Redesigning a minibinder against rat peptidoglycan recognition protein 1

A phenylalanine, grouped with an isoleucine, a proline and a leucine, marked the binding site on the target, the N-acetylmuramoyl-L-alanine amidase domain of rat peptidoglycan recognition protein 1. A 93-residue minibinder laid its helix across this patch. All structures and binding effects described here were computed, not measured.

Target sequence: KPVRYVVISHTAGSFCSSPDSCEQQARNVQLYQMKQLGWCDVAYNFLIGEDGHVYEGRGWTIKGDHTGPIWNPMSIGITFMGDYSHRVPAKRALRAALNLLKCGVSEGFLRSNYEVKGHRDVQSTLSPG

Starting binder: NLVVDFDASNLDEDEIIIKWEDDEDGIKLVVKLEKIKDDDDDEYEFKVTIKAKKNGKVYKKVITVSIKKGSTELPKEVAQEIVIAYLAEGANN

Predicted starting complex, target first:
Amino acid sequence: KPVRYVVISHTAGSFCSSPDSCEQQARNVQLYQMKQLGWCDVAYNFLIGEDGHVYEGRGWTIKGDHTGPIWNPMSIGITFMGDYSHRVPAKRALRAALNLLKCGVSEGFLRSNYEVKGHRDVQSTLSPG
Amino acid sequence: NLVVDFDASNLDEDEIIIKWEDDEDGIKLVVKLEKIKDDDDDEYEFKVTIKAKKNGKVYKKVITVSIKKGSTELPKEVAQEIVIAYLAEGANN
């Protein structure tokens, strides 16, 4: 059943700029959330590094744990690894995210008319409608 | 590389326009910040229009932000909306 929403966020943590460092950063986020916070897996469906690569979290078919019980089952959570409070991700990272979404639509995981929401905006909303 | 140079440290003009094109993805993005009022000693208030054109489809979002006078930081609301506009499938509600 294809989802309609994409929720974007950032880890607000360290950047990574190479495949080796970004792979380790994604694993560090996963380990932190599992070991220190007690979660079953990383919160996000996908993580994206400044290296321009996509790192799989829960993937397309497993509900994320990024935004709460209303939004999680109807969305795909994508996080950019780094602090993007006042900075837009590098073009290669944005392109990786866009290509990921195109793949999701092509494979039937994401609606062709999907909507993108910011994580901060959806946390302040009780319902998507 | 999508680099946004922003400077509100001494804004005498009523608007700022930031344009960006990515020929590989066929994306044209325009961010327009229009000063709404300047009656606060510490902040400007801006109407921000974000437009992205992709494959003949147009995404448009309008927000209002307050920006500290003297700031060289891209406002966080604008940074988020640029990412949303880049990733959006087309016309939004």

Each design added mutations to the best binder so far, called the reference. Residues belong to the binder unless marked as the target's.

The first design was K54M+Y86E+E89L. In the helix, Y86 rested on target L94 and L98, and E89 on target Y114; strand residue K54 had no lasting contact. Predicted binding was much weaker. E86 only grazed the leucines and L89 lost the tyrosine. A charge beside hydrophobic side chains was probably costly.

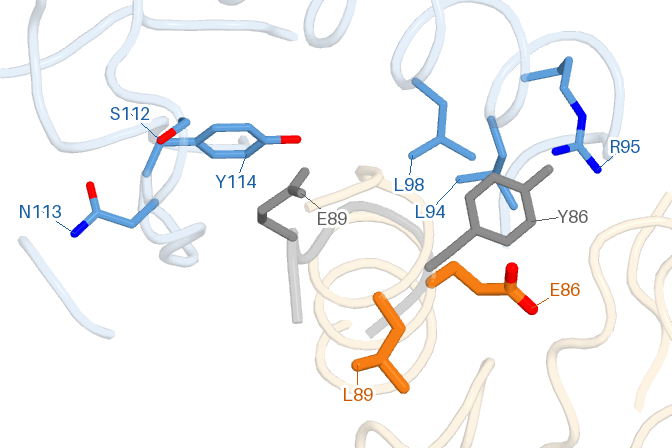
Y86E+E89L near target L94, L98 and Y114, with old side chains gray, new ones orange and target residues blue. Each close-up shows one of several predicted models, with close polar atoms joined by dashes; only those that persist from model to model count as bonds in the text.

K76L+A88I+E89Q changed helix residues that touched target S85 and H86, skimmed target Y114 and V116, and met target Y114, respectively. Predicted binding was essentially unchanged. L76 reached target R120 and I88 settled against target V116, while Q89 lost contact, so gains may have offset losses.

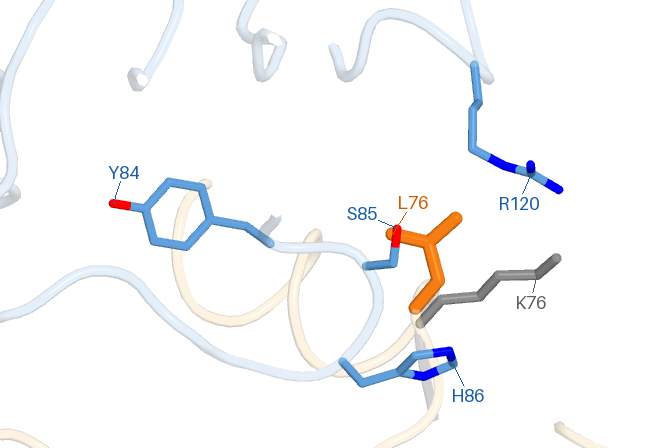
K76L beside target S85, H86 and R120.

W20D+K76W+L87Y altered a strand residue without stable contacts, K76 again, and L87, which nestled against target A97, L98 and L101. This was expected to be a far weaker binder. No reliable binding arrangement emerged, leaving the cause uncertain, though tyrosine may have been too bulky.

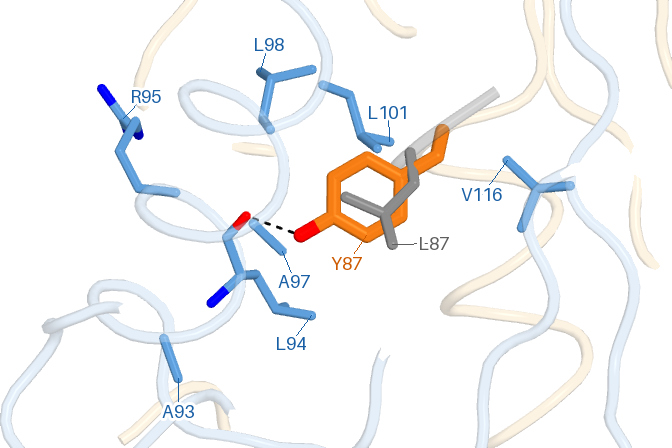
L87Y beside target A97, L98 and L101.

Y86D+L87W+E89H replaced the helix residues lying against target L94, A97, L98, L101 and Y114. By the model, it was much less likely to bind, and its placement was unreliable. An acid at 86 and a large ring at 87 were again plausible causes.

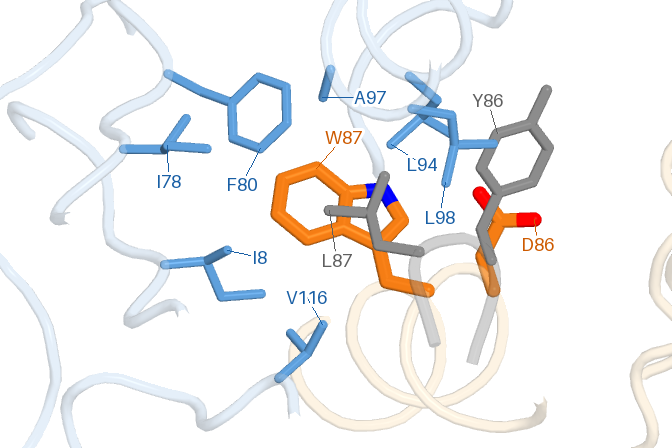
Y86D+L87W near target F80, L94 and L98.

In A79S+Q80F+I84F, A79 had brushed the target's Y84–V88 loop, Q80 had hydrogen-bonded to target D121, and I84 had touched target I8 and V116. Predicted binding held level. S79 bonded to the loop's backbone and F84 extended to target K117 and G118, perhaps compensating for the lost bond at 80.

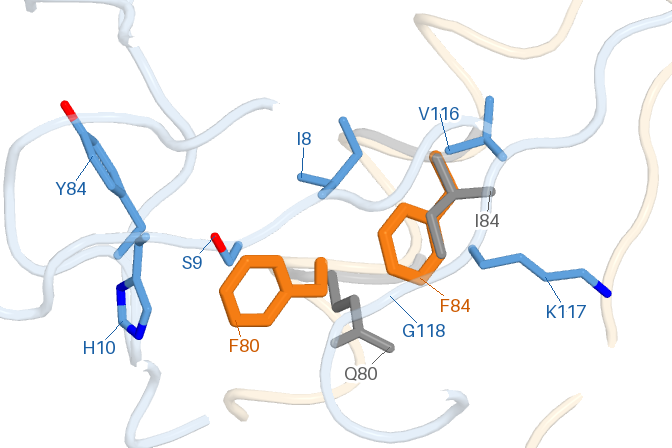
Q80F+I84F near target I8, H10, V116 and G118.

Next came F46M+Y86I+A88Q. Strand residue F46 had no lasting contact, Y86 covered target L94 and L98, and A88 skimmed target Y114 and V116. The set was predicted to boost binding slightly and became the reference. Q88 hydrogen-bonded to the backbone of target Y114 and V116, a possible source of the gain. I86 hardly reached the leucines, suggesting that charge, more than lost packing, had counted against the earlier acids.

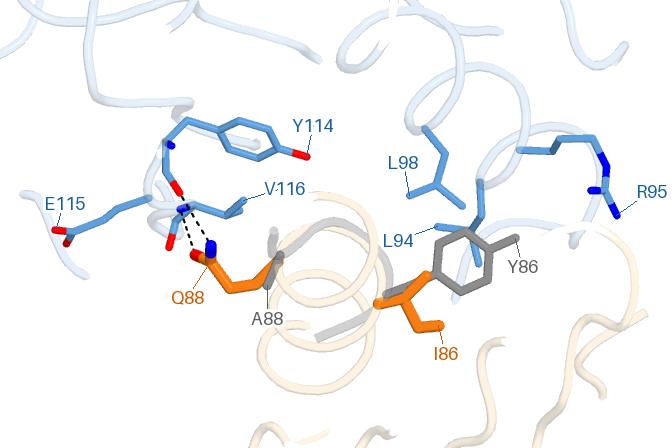
Y86I+A88Q near target L94, L98, Y114 and V116.

E21D+I82A+A91I changed E21, whose backbone bonded to target K91, along with I82 against target V88 and A91 against target Y114. It was predicted to weaken binding. D21 kept its bond, but A82 scarcely reached the valine, I91 lost contact, and Q88 lost part of its hold. Looser helix packing was the likely cost.

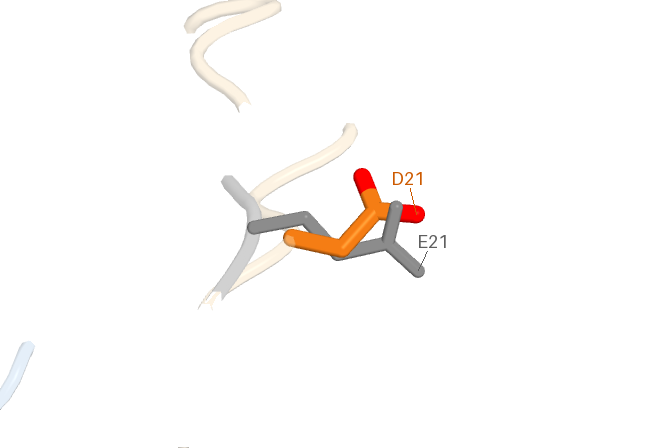
E21D, with no target residue close enough to draw.

In D25W+Q80E+V83L, loop residue D25 had formed salt bridges with target R95 and K102, Q80 had bonded to target D121, and V83 had sat among target I8, F80, P89 and L94. Predicted binding was stronger, making this the reference. W25 lay across target L98, N99 and K102, while E80 paired with target R120 and bonded to the backbone of target H119. Broader packing or charge pairing could explain the gain; L83 itself lost contact with target L94.

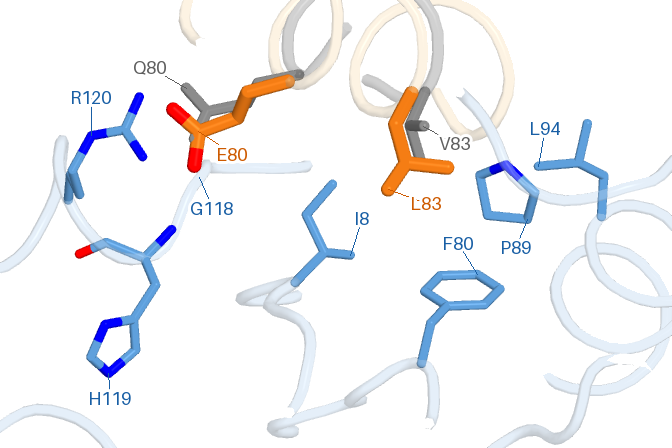
Q80E+V83L near target I8, F80, P89, H119 and R120.

W25T+K76A+A79V replaced that tryptophan, K76 on target S85 and H86, and A79 on target H86. Predicted binding barely moved. T25 kept only target L98 and A76 only target S85, but V79 spread across target H86, R87 and V88, possibly making up the difference.

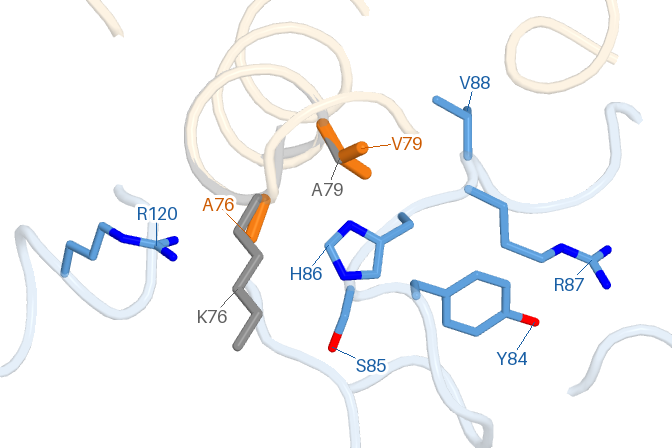
K76A+A79V along target S85, H86, R87 and V88.

L2D+W20Y+A79V combined the same valine with changes to L2, on target V88, and W20, now against target K91 and L94. This was expected to be a weaker binder. Yet D2 formed a salt bridge with target R92, Y20 kept both partners, and V79 again widened its reach. The contacts did not readily explain the decline.

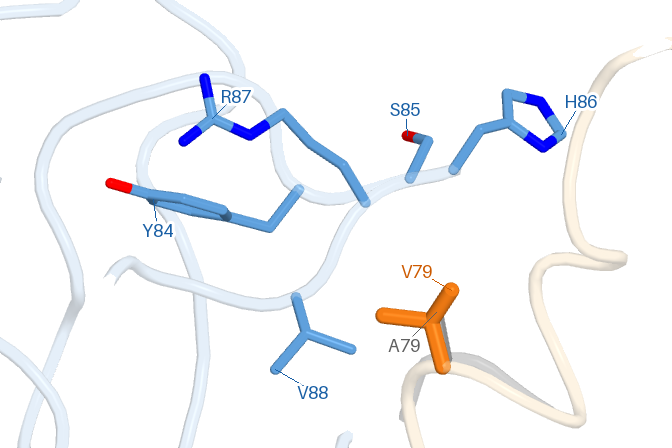
A79V beside target H86, R87 and V88.

In V3D+L83V+G90E, loop residue V3 had touched target R87, L83 had occupied the hydrophobic patch, and G90 had no stable partner. The combination was predicted to strengthen binding and became the reference. D3 made no lasting contact, the restored V83 regained target L94, and E90 leaned on target L98. Valine may have fitted the patch better, although it was not tested alone.

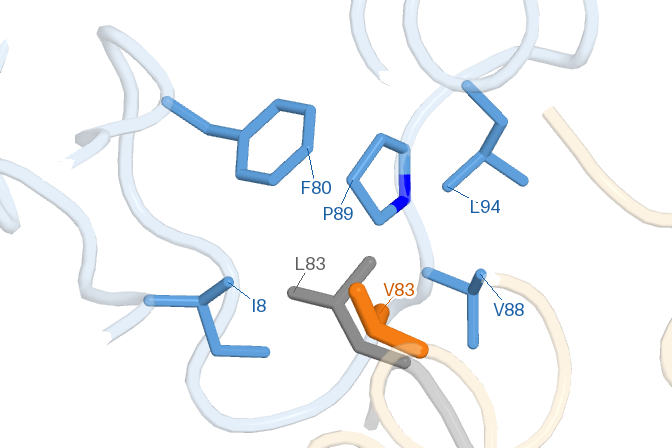
L83V among target I8, F80, P89 and L94.

N1G+W25D+E81Y changed the lightly touching N1, W25 on the target helix, and E81, which paired with target R120 but lay near the like-charged target D121. Predicted binding was far weaker. G1 stayed peripheral, D25 gained a salt bridge to target R95 but lost target N99 and K102, and Y81 bonded to target D121. Losing the tryptophan's surface and the E81 salt bridge may have outweighed those gains.

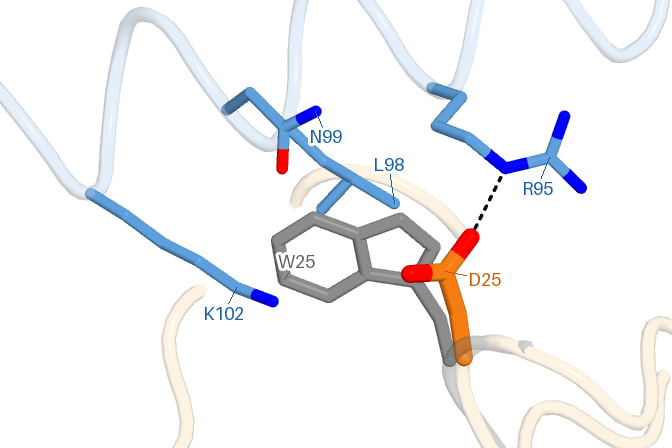
W25D near target R95, L98, N99 and K102.

N55D+Q88A+A91N replaced a loop residue without stable contacts, the backbone-binding Q88, and A91 on target Y114. The model saw little change in binding. A88 lost the glutamine's hydrogen bonds and N91 lost contact, but the L87 backbone regained a bond to target Y114. Q88 therefore seemed dispensable in this setting.

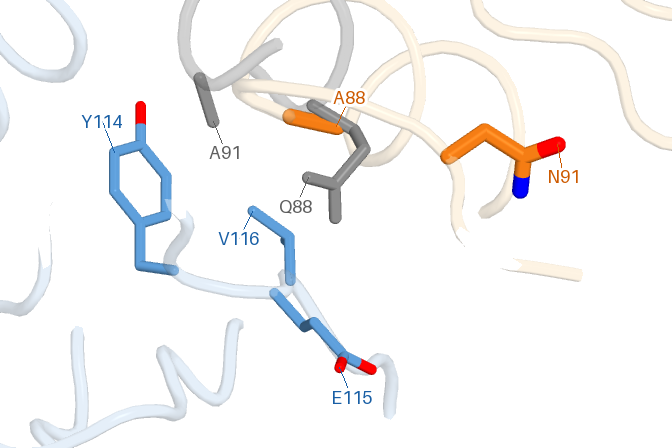
Q88A+A91N beside target Y114, E115 and V116.

W20Y+W25D+A79V exchanged both tryptophans, which lay along the target helix between K91 and K102, and A79 on target H86. It was predicted to diminish binding. Y20 retained only target K91 and D25 only target L98. Reduced coverage of that helix probably outweighed the wider loop contact of V79.

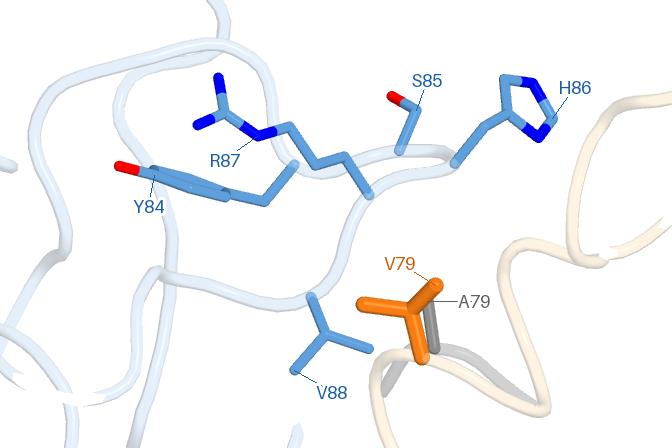
A79V next to the target's Y84–V88 loop.

In E77L+Q88M+A91I, E77 had rested on target R120, Q88 had bonded to target Y114 and V116, and A91 had touched target Y114. The design was much less likely to bind, by the model. L77 and M88 kept their packing, but methionine could not supply the hydrogen bonds. The binder shifted, with I91 meeting target L98 and W20 leaving target K91 and L94. Since alanine had been tolerated at 88, extra bulk near the helix end was a plausible cause.

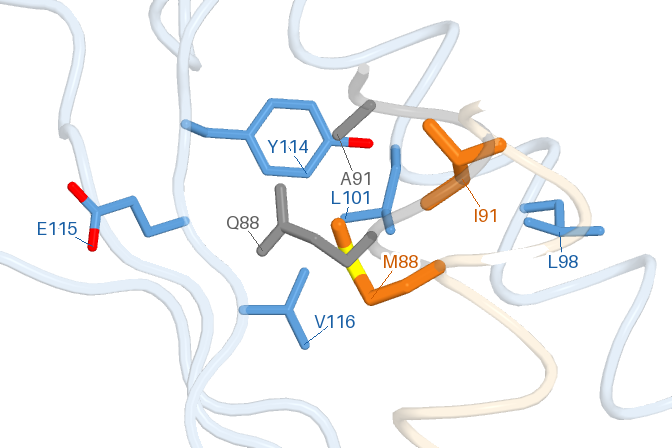
Q88M+A91I near target L98, Y114 and V116.

The best design overall came from V3D+L83V+G90E. Relative to the start, it carried V3D+D25W+F46M+Q80E+Y86I+A88Q+G90E and was expected to be a far stronger binder.

Final binder: NLDVDFDASNLDEDEIIIKWEDDEWGIKLVVKLEKIKDDDDDEYEMKVTIKAKKNGKVYKKVITVSIKKGSTELPKEVAEEIVIAILQEEANN

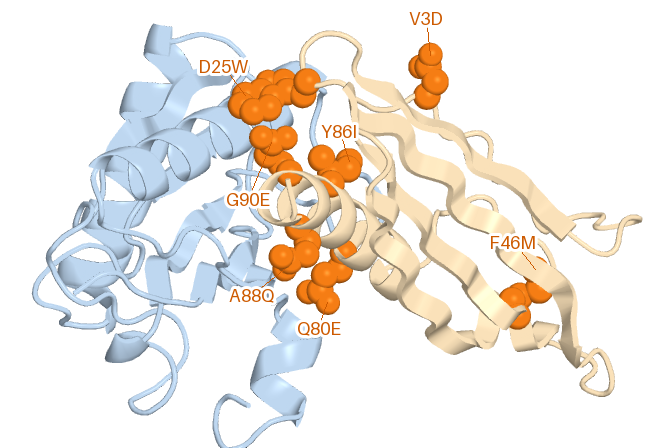
The final complex, with the target pale blue, the binder pale orange and side chains that differ from the start as orange spheres.

For this target, the predictions favored a binder helix with moderately sized hydrophobic side chains: I82 on target V88, V83 in the patch around target F80, I84 on target I8 and V116, and L87 against target A97, L98 and L101. Around that core, they favored glutamates at 80 and 81 near target R120, and tryptophans at 20 and 25 along the target helix, although threonine at 25 was tolerated in one combination. Glutamine at 88 suited the target's backbone but appeared optional. The changes to avoid, each seen only alongside other mutations, were acids at 86, aromatic rings at 87, alanine at 82, isoleucine at 91, replacement of W20, and a return to aspartate at 25.